# Fitting a helical minibinder to a Ruminococcus acetyltransferase

How can a helical binder hold on to a surface where small nonpolar side chains lie among charges, amides and exposed backbone? Covering nonpolar atoms is generally favorable, but each polar group that loses its water needs a new partner. This is the problem posed by a site on a GNAT-family acetyltransferase from Ruminococcus.

The target sequence, which may be one domain of the protein: MEYTFEKMPAAEQIQQLFAAVNWESAQYPQALVHGIANAQSLLTVWDDTQLAGLMTAISDGSMNVFFPYLLIDPKYQGAGIGKEMACRMLDKYAHIYRKILVCDGNKAGFYEKCGMECRTDQRPMLRIDPPVFPTVQ

The starting minibinder, 81 residues long: GESRKEKIRKQIEEVKGQQEEVGKLLVETKKKKEAAEKKLIASGSEEAAKKIKEYDQQLRIVQQKLEELAEKYFSLERQLQ

Predicted structure:
């Protein structure tokens, strides 16, 4: 497996990865490409030419970094790839004061093993509006 | 017919090549911006601050091109089906 910050996947590879993990955003490939291209960092994992995983970071460059995406193709899950991606991304941002993400409750243990803290004194606040992006249809 | 589909396939391959080329430029420009940000934090350099603004503008252009290439790719794929 090759882990790299220096490779931008093709649009079709991005769409296929999001679809393989059943994310609704897979229907909006242009928006996915936009978001991934605008990320400050993009970590990708490759099995030869196969995109196995992807993680992004959005940062102000000094105080905060947010990790909106960590995805692993189901064919590659259970092999420690997620932990390796998270560790490499956290190491890249070791000098940033606050590293933050939001995850499903059953994933908190995974991120705690990566050295993050599940904060119980804070709550995420979300607002989700209807999508206005073109679809693949 | 078949000639039309073959022209579309050639256009798809051209778009894939452009995605790879522009993707490399995206990565290179981000690396330059990261270096300038480190210099700004370390020394407060006005030159580094100017470079960051220039790289941000370059990144917007490159990011827009990648969006255009993605749209073109999926449009061509639909025409092939």
């Amino acid at each position: 497996m090759e882990y790299t910050f220096e490779k931008m996947p093709a649009a079709e590879q991005i769409q296929q990865l999001f679809a393989a993990v059943n994310w609704e955003s897979a229907q909006y490939p242009q928006a996915l490409v936009h978001g991934i291209a605008n990320a400050q960092s993009l970590l990708t994992v490759w099995d030869d030419t196969q995109l196995a995983g992807l993680m992004t970071a959005i940062s102000d460059g000094s105080m905060n970094v947010f990790f909106p995406y960590l995805l692993i193709d189901p064919k590659y899950q259970g092999a420690g790839i997620g932990k390796e991606m998270a560790c490499r991304m956290l190491d890249k941002y070791a000098h940033i004061y606050r590293k933050i993400l939001v995850c499903d409750g059953n994933k908190a243990g995974f991120y705690e093993k990566c050295g993050m803290e599940c904060r119980t004194d804070q709550r995420p606040m979300l607002r989700i509006d209807p999508p206005v992006f073109p679809t693949v249809q | 017919g078949e000639s039309r589909k073959e022209k579309i396939r050639k256009q798809i391959e051209e778009v894939k090549g452009q995605q790879e080329e522009v993707g490399k430029l995206l990565v290179e420009t981000k690396k330059k911006k990261e270096a300038a940000e480190k210099k700004l934090i370390a020394s407060g350099s006005e030159e580094a601050a100017k470079k960051i603004k220039e790289y941000d503008q370059q990144l917007r252009i490159v990011q827009q091109k990648l969006e255009e290439l993605a749209e073109k790719y999926f449009s061509l794929e639909r025409q092939l089906q």

Every structure and outcome described here comes from computation rather than measurement.

Two binder helices face the target. On the first, L26 rests against target M8 and A37, and K30 hydrogen bonds to the backbone of target A37 and A39. Binder K16, K31 and E34 form salt bridges with target E12, E6 and K92, respectively. On the second helix, Q63, E67, A70 and F74 run along the target stretch from N38 back to P29.

Each variant is compared with the parent sequence, meaning the best design so far. Mutations always refer to the binder.

## 1. Q19Y

Predicted affinity increases with Q19Y, on the first helix. The original glutamine only grazes target A10 and A11. Tyrosine lies against both alanines and hydrogen bonds to the backbone of target P9, while binder E67 gains a hydrogen bond to target N38.

Alanines leave room for a flat ring and keep the nearby backbone accessible, so tyrosine probably benefits from offering a nonpolar face and a polar tip together. Q19Y enters the parent sequence.

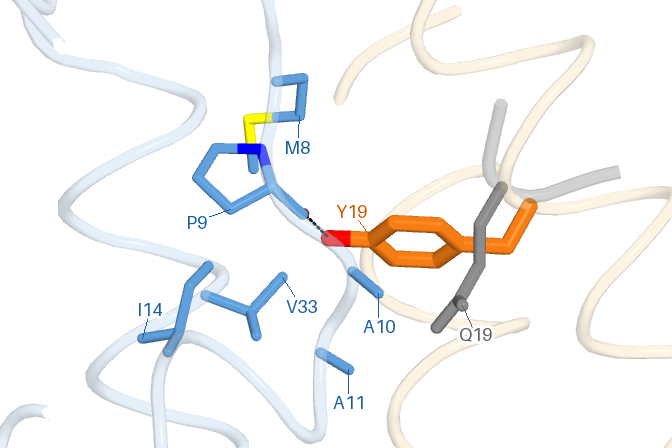
Q19Y beside target P9, A10 and A11, with the old side chain in gray, the new one in orange and target residues in blue. Dashes in these pictures mark polar contacts in a single prediction; some don't hold up in repeat predictions, and the text doesn't count them.

## 2. E34Q+L66Q

The pair E34Q+L66Q causes a large decrease in predicted affinity. In the parent sequence, E34 on the first helix pairs with target K92, and L66 on the second touches target M8. The variant cannot be placed reliably on the target, so its contacts are unknown.

One mutation removes the charge needed for a salt bridge, and the other puts a polar amide at a hydrophobic contact. Either or both could be responsible, and neither is kept.

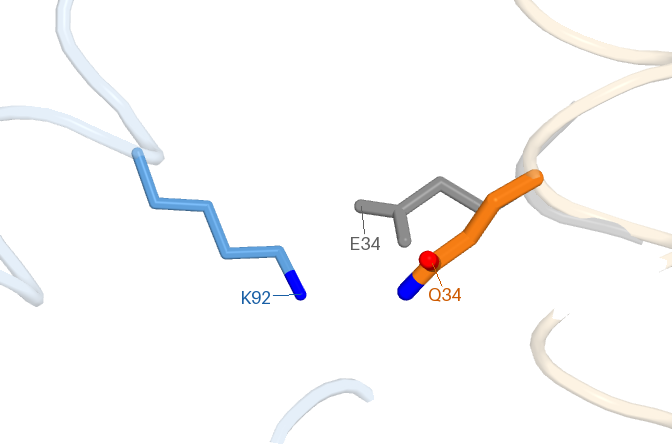
E34Q near target K92, with the variant superimposed on the pose of the parent sequence.

## 3. Y73I

With Y73I, on the second helix, predicted affinity decreases. Tyrosine lies against target E12, which the shorter isoleucine hardly reaches. Small gains elsewhere, including contact between binder L66 and target V33, accompany the loss of the hydrogen bond from binder E67 to target N38.

A long ring with a hydroxyl plausibly makes a better neighbor for glutamate than a compact hydrocarbon does. Y73 stays.

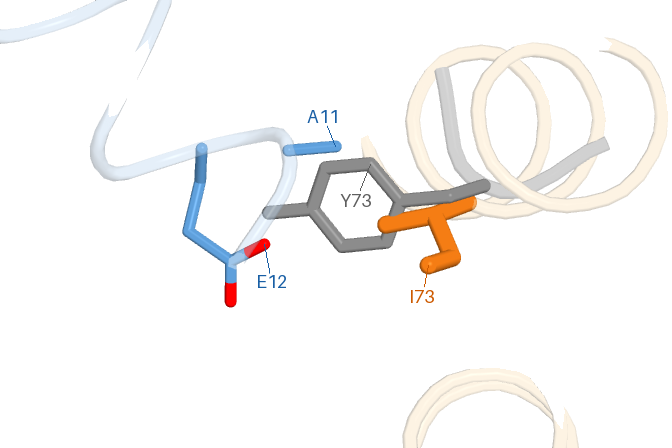
Y73I with target A11 and E12.

## 4. F74W

F74W leaves predicted affinity about the same. Phenylalanine at this second-helix position touches target A11, Q15 and P29. Tryptophan keeps those partners and adds target E12, while around target Q30, binder E67 gains a backbone hydrogen bond and binder E71 loses its contact.

The patch seems to accept a larger aromatic ring without rewarding it. The parent sequence retains F74.

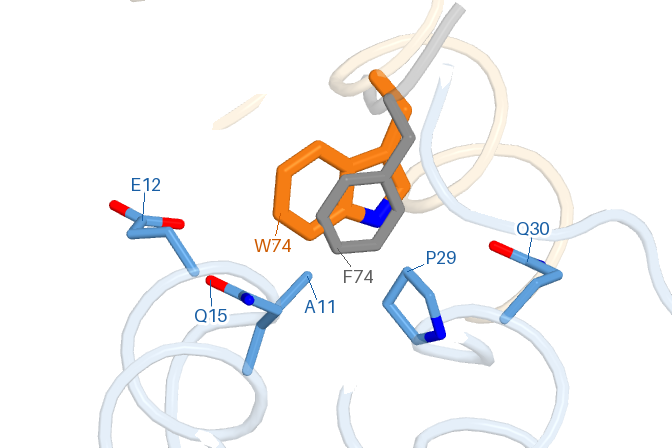
F74W among target A11, E12, Q15, P29 and Q30.

## 5. Y19E

Y19E decreases predicted affinity. Glutamate still touches target A10 and finds a hydrogen bond to the backbone of A11, but it gives up the tyrosine's packing on A11 and its bond to P9.

A backbone hydrogen bond alone apparently cannot replace what the ring provides. Drawing a charged group partly out of water beside alanines may add a further cost. Y19 remains.

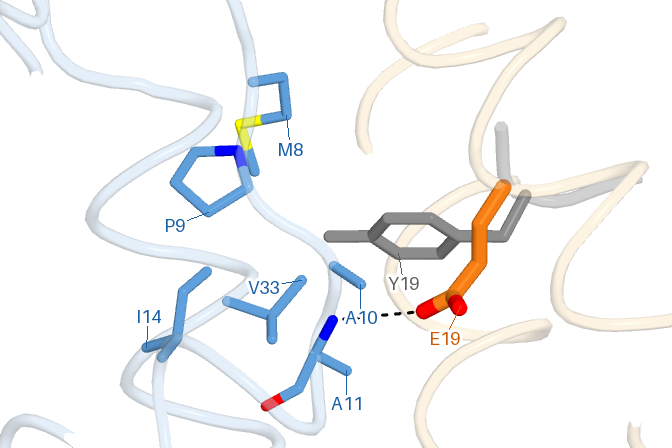
Y19E next to target P9, A10 and A11.

## 6. Q63I

An increase in predicted affinity follows Q63I, on the second helix. Glutamine contacts target A37 and N38 and hydrogen bonds to the A37 backbone. Isoleucine cannot make that bond, but it touches both residues and also target H34. Binder L66 loses contact with target M8, and binder E67 loses its bond to target N38.

A hydrogen bond at an interface largely replaces one with water, so its net value can be small. Isoleucine may gain more by covering this surface with a less flexible, nonpolar side chain. Q63I is carried forward with Q19Y.

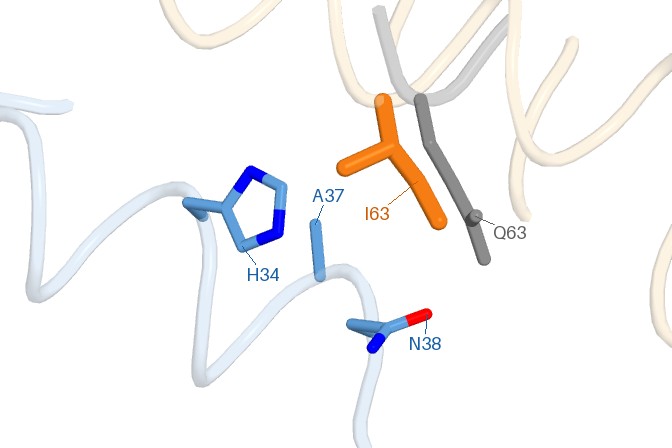
Q63I against target H34, A37 and N38.

## 7. E34Y

Predicted affinity decreases with E34Y. The salt bridge to target K92 gives way to a hydrogen bond with that residue's backbone and to packing against target K92 and H95. Binder E37 also gains a hydrogen bond to target Q40.

Despite these additions, the charge pair appears to be worth more. That reading fits the earlier variant containing E34Q, although its second mutation prevents a clean comparison. E34 is retained.

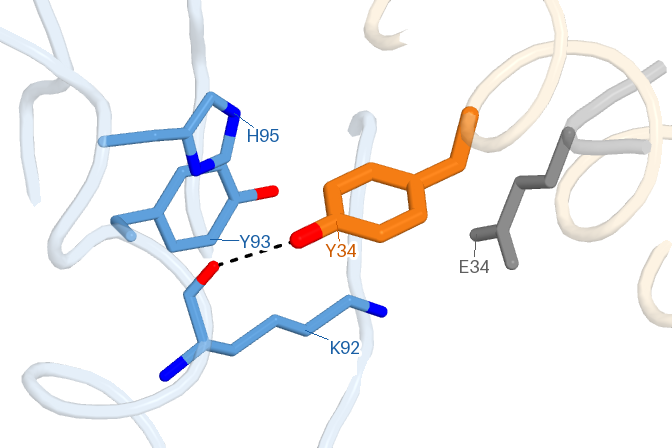
E34Y alongside target K92, Y93 and H95.

## 8. R60K+E71D

Together, R60K+E71D make no appreciable difference to predicted affinity. Both lie on the second helix and preserve charge. Position 60 has no persistent target partner as either arginine or lysine. At 71, aspartate keeps the contact with target Q30 and adds a hydrogen bond to it, while binder F74 loses contact with target E12.

The new bond may simply trade against bonds to water. Neither mutation is adopted.

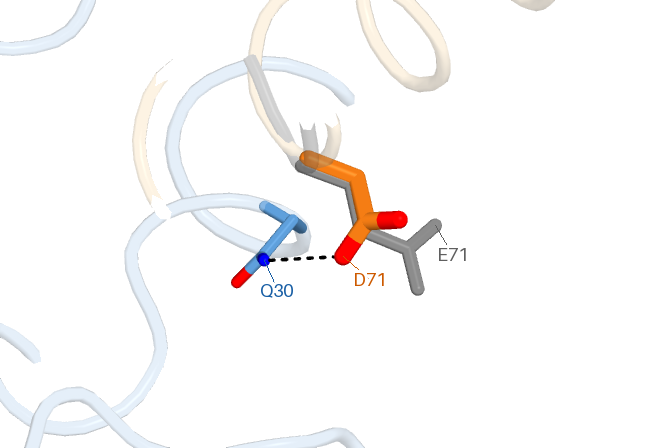
E71D beside target Q30.

## 9. Y19I

Y19I sharply decreases predicted affinity. Tyrosine covers target A10 and A11 and bonds to the P9 backbone, whereas the isoleucine variant yields no dependable bound arrangement to inspect.

Isoleucine is shorter, branches close to the main chain and has no hydrogen-bonding group in its side chain. The likely lesson is that hydrophobicity alone does not satisfy this position. The parent sequence keeps its tyrosine.

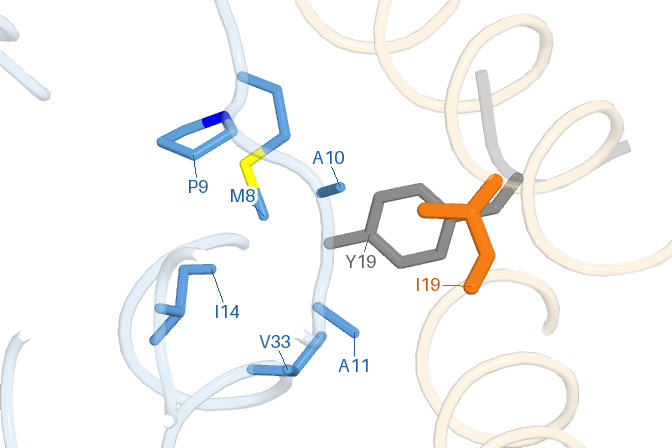
Y19I shown with target P9, A10 and A11.

## 10. R78E

Reversing a charge with R78E leaves predicted affinity essentially unchanged. Near the end of the second helix, arginine brushes target T135, V136 and Q137, and glutamate settles against Q137.

Tolerance of opposite charges suggests that this contact with the end of the target chain contributes little. R78 stays.

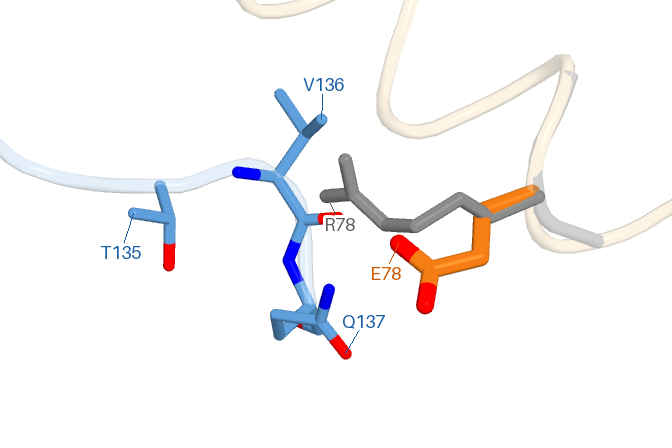
R78E near target T135, V136 and Q137.

## 11. V62I+E67D

Predicted affinity increases with V62I+E67D, both on the second helix. Position 62 makes no lasting target contact before or after. At 67, glutamate touches target Q30 and H34, whereas aspartate touches H34 and F133, and both hydrogen bond to H34. Binder I63 loses contact with target H34, as binder F74 does with target E12.

The shorter acid may hold the histidine with less loss of freedom, and isoleucine may support the binder's own fold. No variant separates these possibilities, so the credit belongs to the pair. Both join the parent sequence.

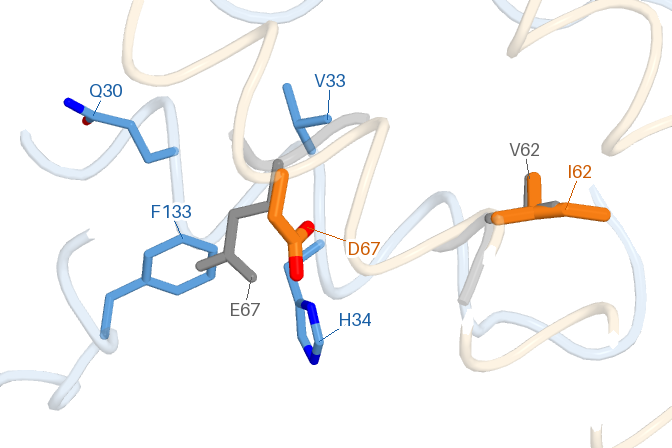
V62I+E67D with target Q30, V33, H34 and F133.

## 12. Y19W

For Y19W, predicted affinity decreases. Tryptophan preserves the hydrogen bond to the target P9 backbone and the packing on A10 and A11, and it also reaches target M8 and V33. Binder Y73 gains a hydrogen bond to target E12.

These contacts do not explain the decrease. The bulkier ring might fit with some strain or bond at a poorer angle, but that is conjecture. Y19 is kept.

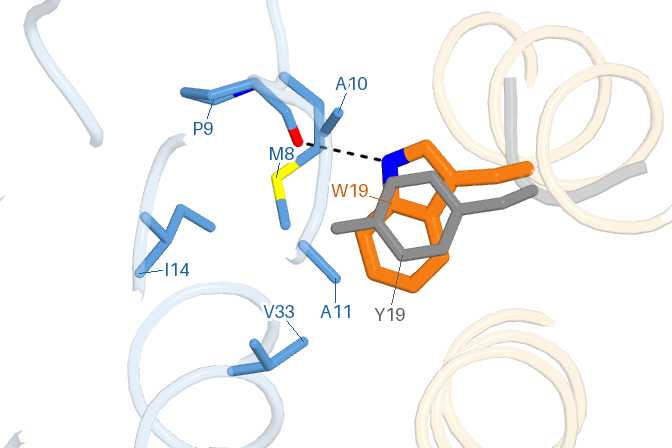
Y19W among target M8, P9, A10, A11 and V33.

## 13. E68Q

E68Q has little effect on predicted affinity. The glutamate, on the second helix, touches target V136, while glutamine finds no regular partner. Binder Y73 again gains a hydrogen bond to target E12.

Neither the charge at 68 nor its contact with the valine seems important, and the parent sequence is unchanged.

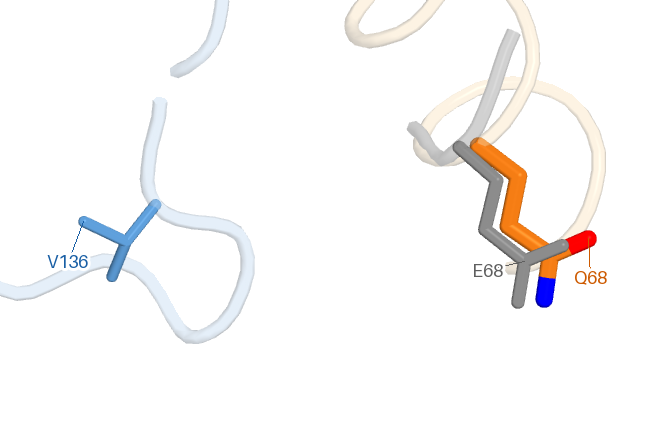
E68Q near target V136.

## 14. I63K+F74I

Predicted affinity decreases steeply with I63K+F74I. Lysine at 63 keeps contact with target N38 but loses A37. Isoleucine at 74 still meets target P29 and Q30 but no longer reaches A11 and Q15. Binder L26 also loses target M8, although binder Y73 gains its bond to target E12.

Packing thus thins at two separate points along the second helix, which probably loosens the interface as a whole. The share due to each mutation is unknown, and both are discarded.

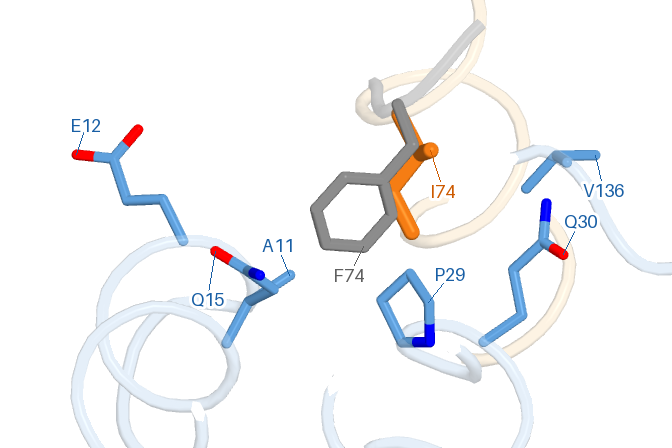
F74I with target A11, Q15, P29 and Q30.

## 15. E71I

With E71I, predicted affinity holds roughly steady. Isoleucine maintains the glutamate's contact with target Q30 and adds target P134 and V136.

The added partners lie in the target's terminal loop, where changed contacts from binder positions 68 and 78 also make little difference. That segment may be too mobile to reward extra packing. E71 remains.

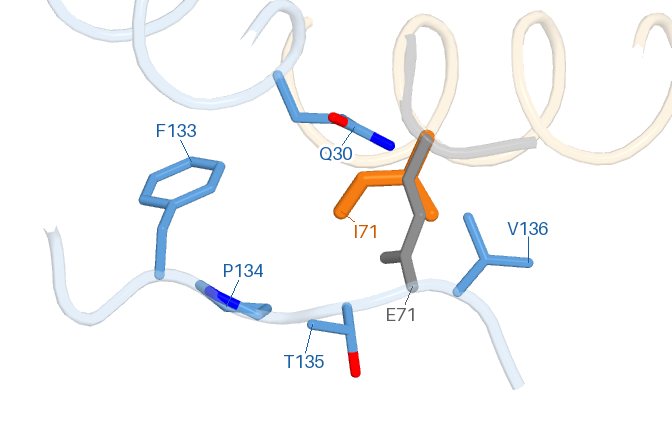
E71I beside target Q30, P134 and V136.

## 16. V27K

V27K, on the first helix, brings a decrease in predicted affinity. Valine sits against target E6 and K7. Lysine keeps both contacts, adds target M8 and hydrogen bonds to the backbone of target F5, but binder K31 stops packing against target E6.

The longer side chain may disturb K31, or its positive charge may be unwelcome near both that lysine and target K7. The parent sequence retains V27.

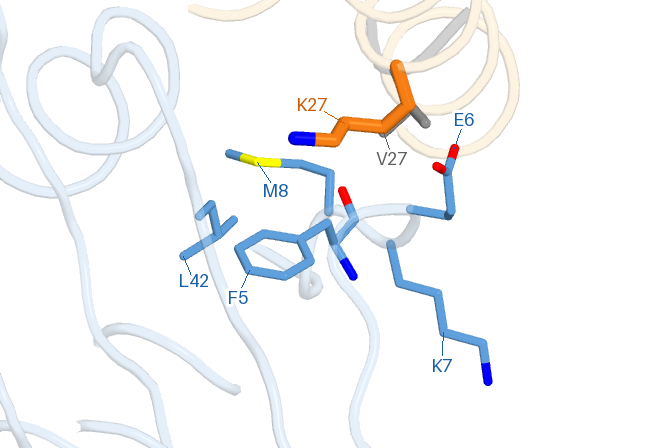
V27K along target F5, E6, K7 and M8.

## 17. E68D

Predicted affinity is about the same after E68D. Shortening the acid removes its contact with target V136 and supplies no stable replacement.

As with glutamine here, the result suggests that this contact is dispensable. The mutation is not carried forward.

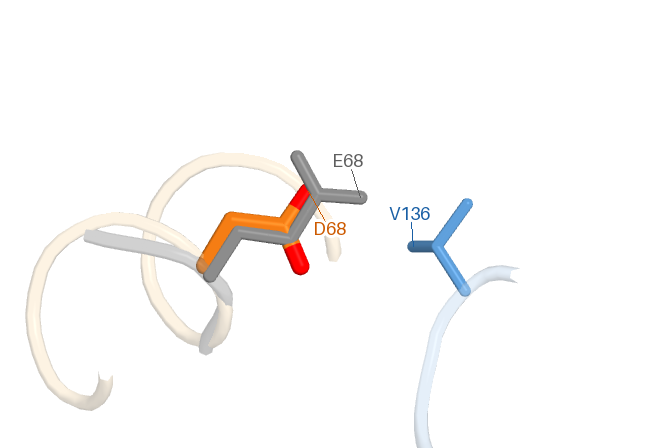
E68D near target V136.

## The resulting design

The best design carries Q19Y+V62I+Q63I+E67D. Its predicted affinity is far higher than that of the starting minibinder, and its interface is modelled with confidence.

Its sequence: GESRKEKIRKQIEEVKGQYEEVGKLLVETKKKKEAAEKKLIASGSEEAAKKIKEYDQQLRIIIQKLDELAEKYFSLERQLQ

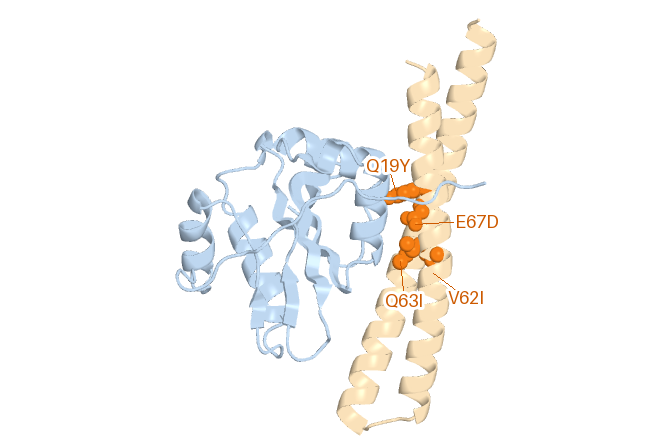
The whole final complex, with the target in pale blue, the binder in pale orange and side chains that differ from the start as orange spheres.

## What this target wants from a binder

On the first helix, the predictions favor tyrosine at 19, where its ring covers target A10 and A11 and it hydrogen bonds to the P9 backbone. They also favor compact valine over lysine at 27, and an acid at 34 opposite target K92. Binder K16, L26, K30 and K31 keep their starting contacts, though no mutation tests them.

On the second helix, they favor nonpolar isoleucine at 63 against target A37 and N38, and aspartate at 67 beside target H34 in combination with isoleucine at 62. Tyrosine is preferred to isoleucine at 73, next to target E12. At 74, either phenylalanine or tryptophan spans target A11, Q15 and P29. Binder positions 60, 68, 71 and 78 tolerate the changes tried without a predicted gain.

The predictions argue against replacing Y19 with an acidic, branched or larger residue, giving up the salt bridge at 34, or combining a charge at 63 with loss of the ring at 74. Extra contacts alone are a poor guide, since several variants add them and still lose predicted affinity. The modelled site favors side chains whose shape and polarity match the patch they cover.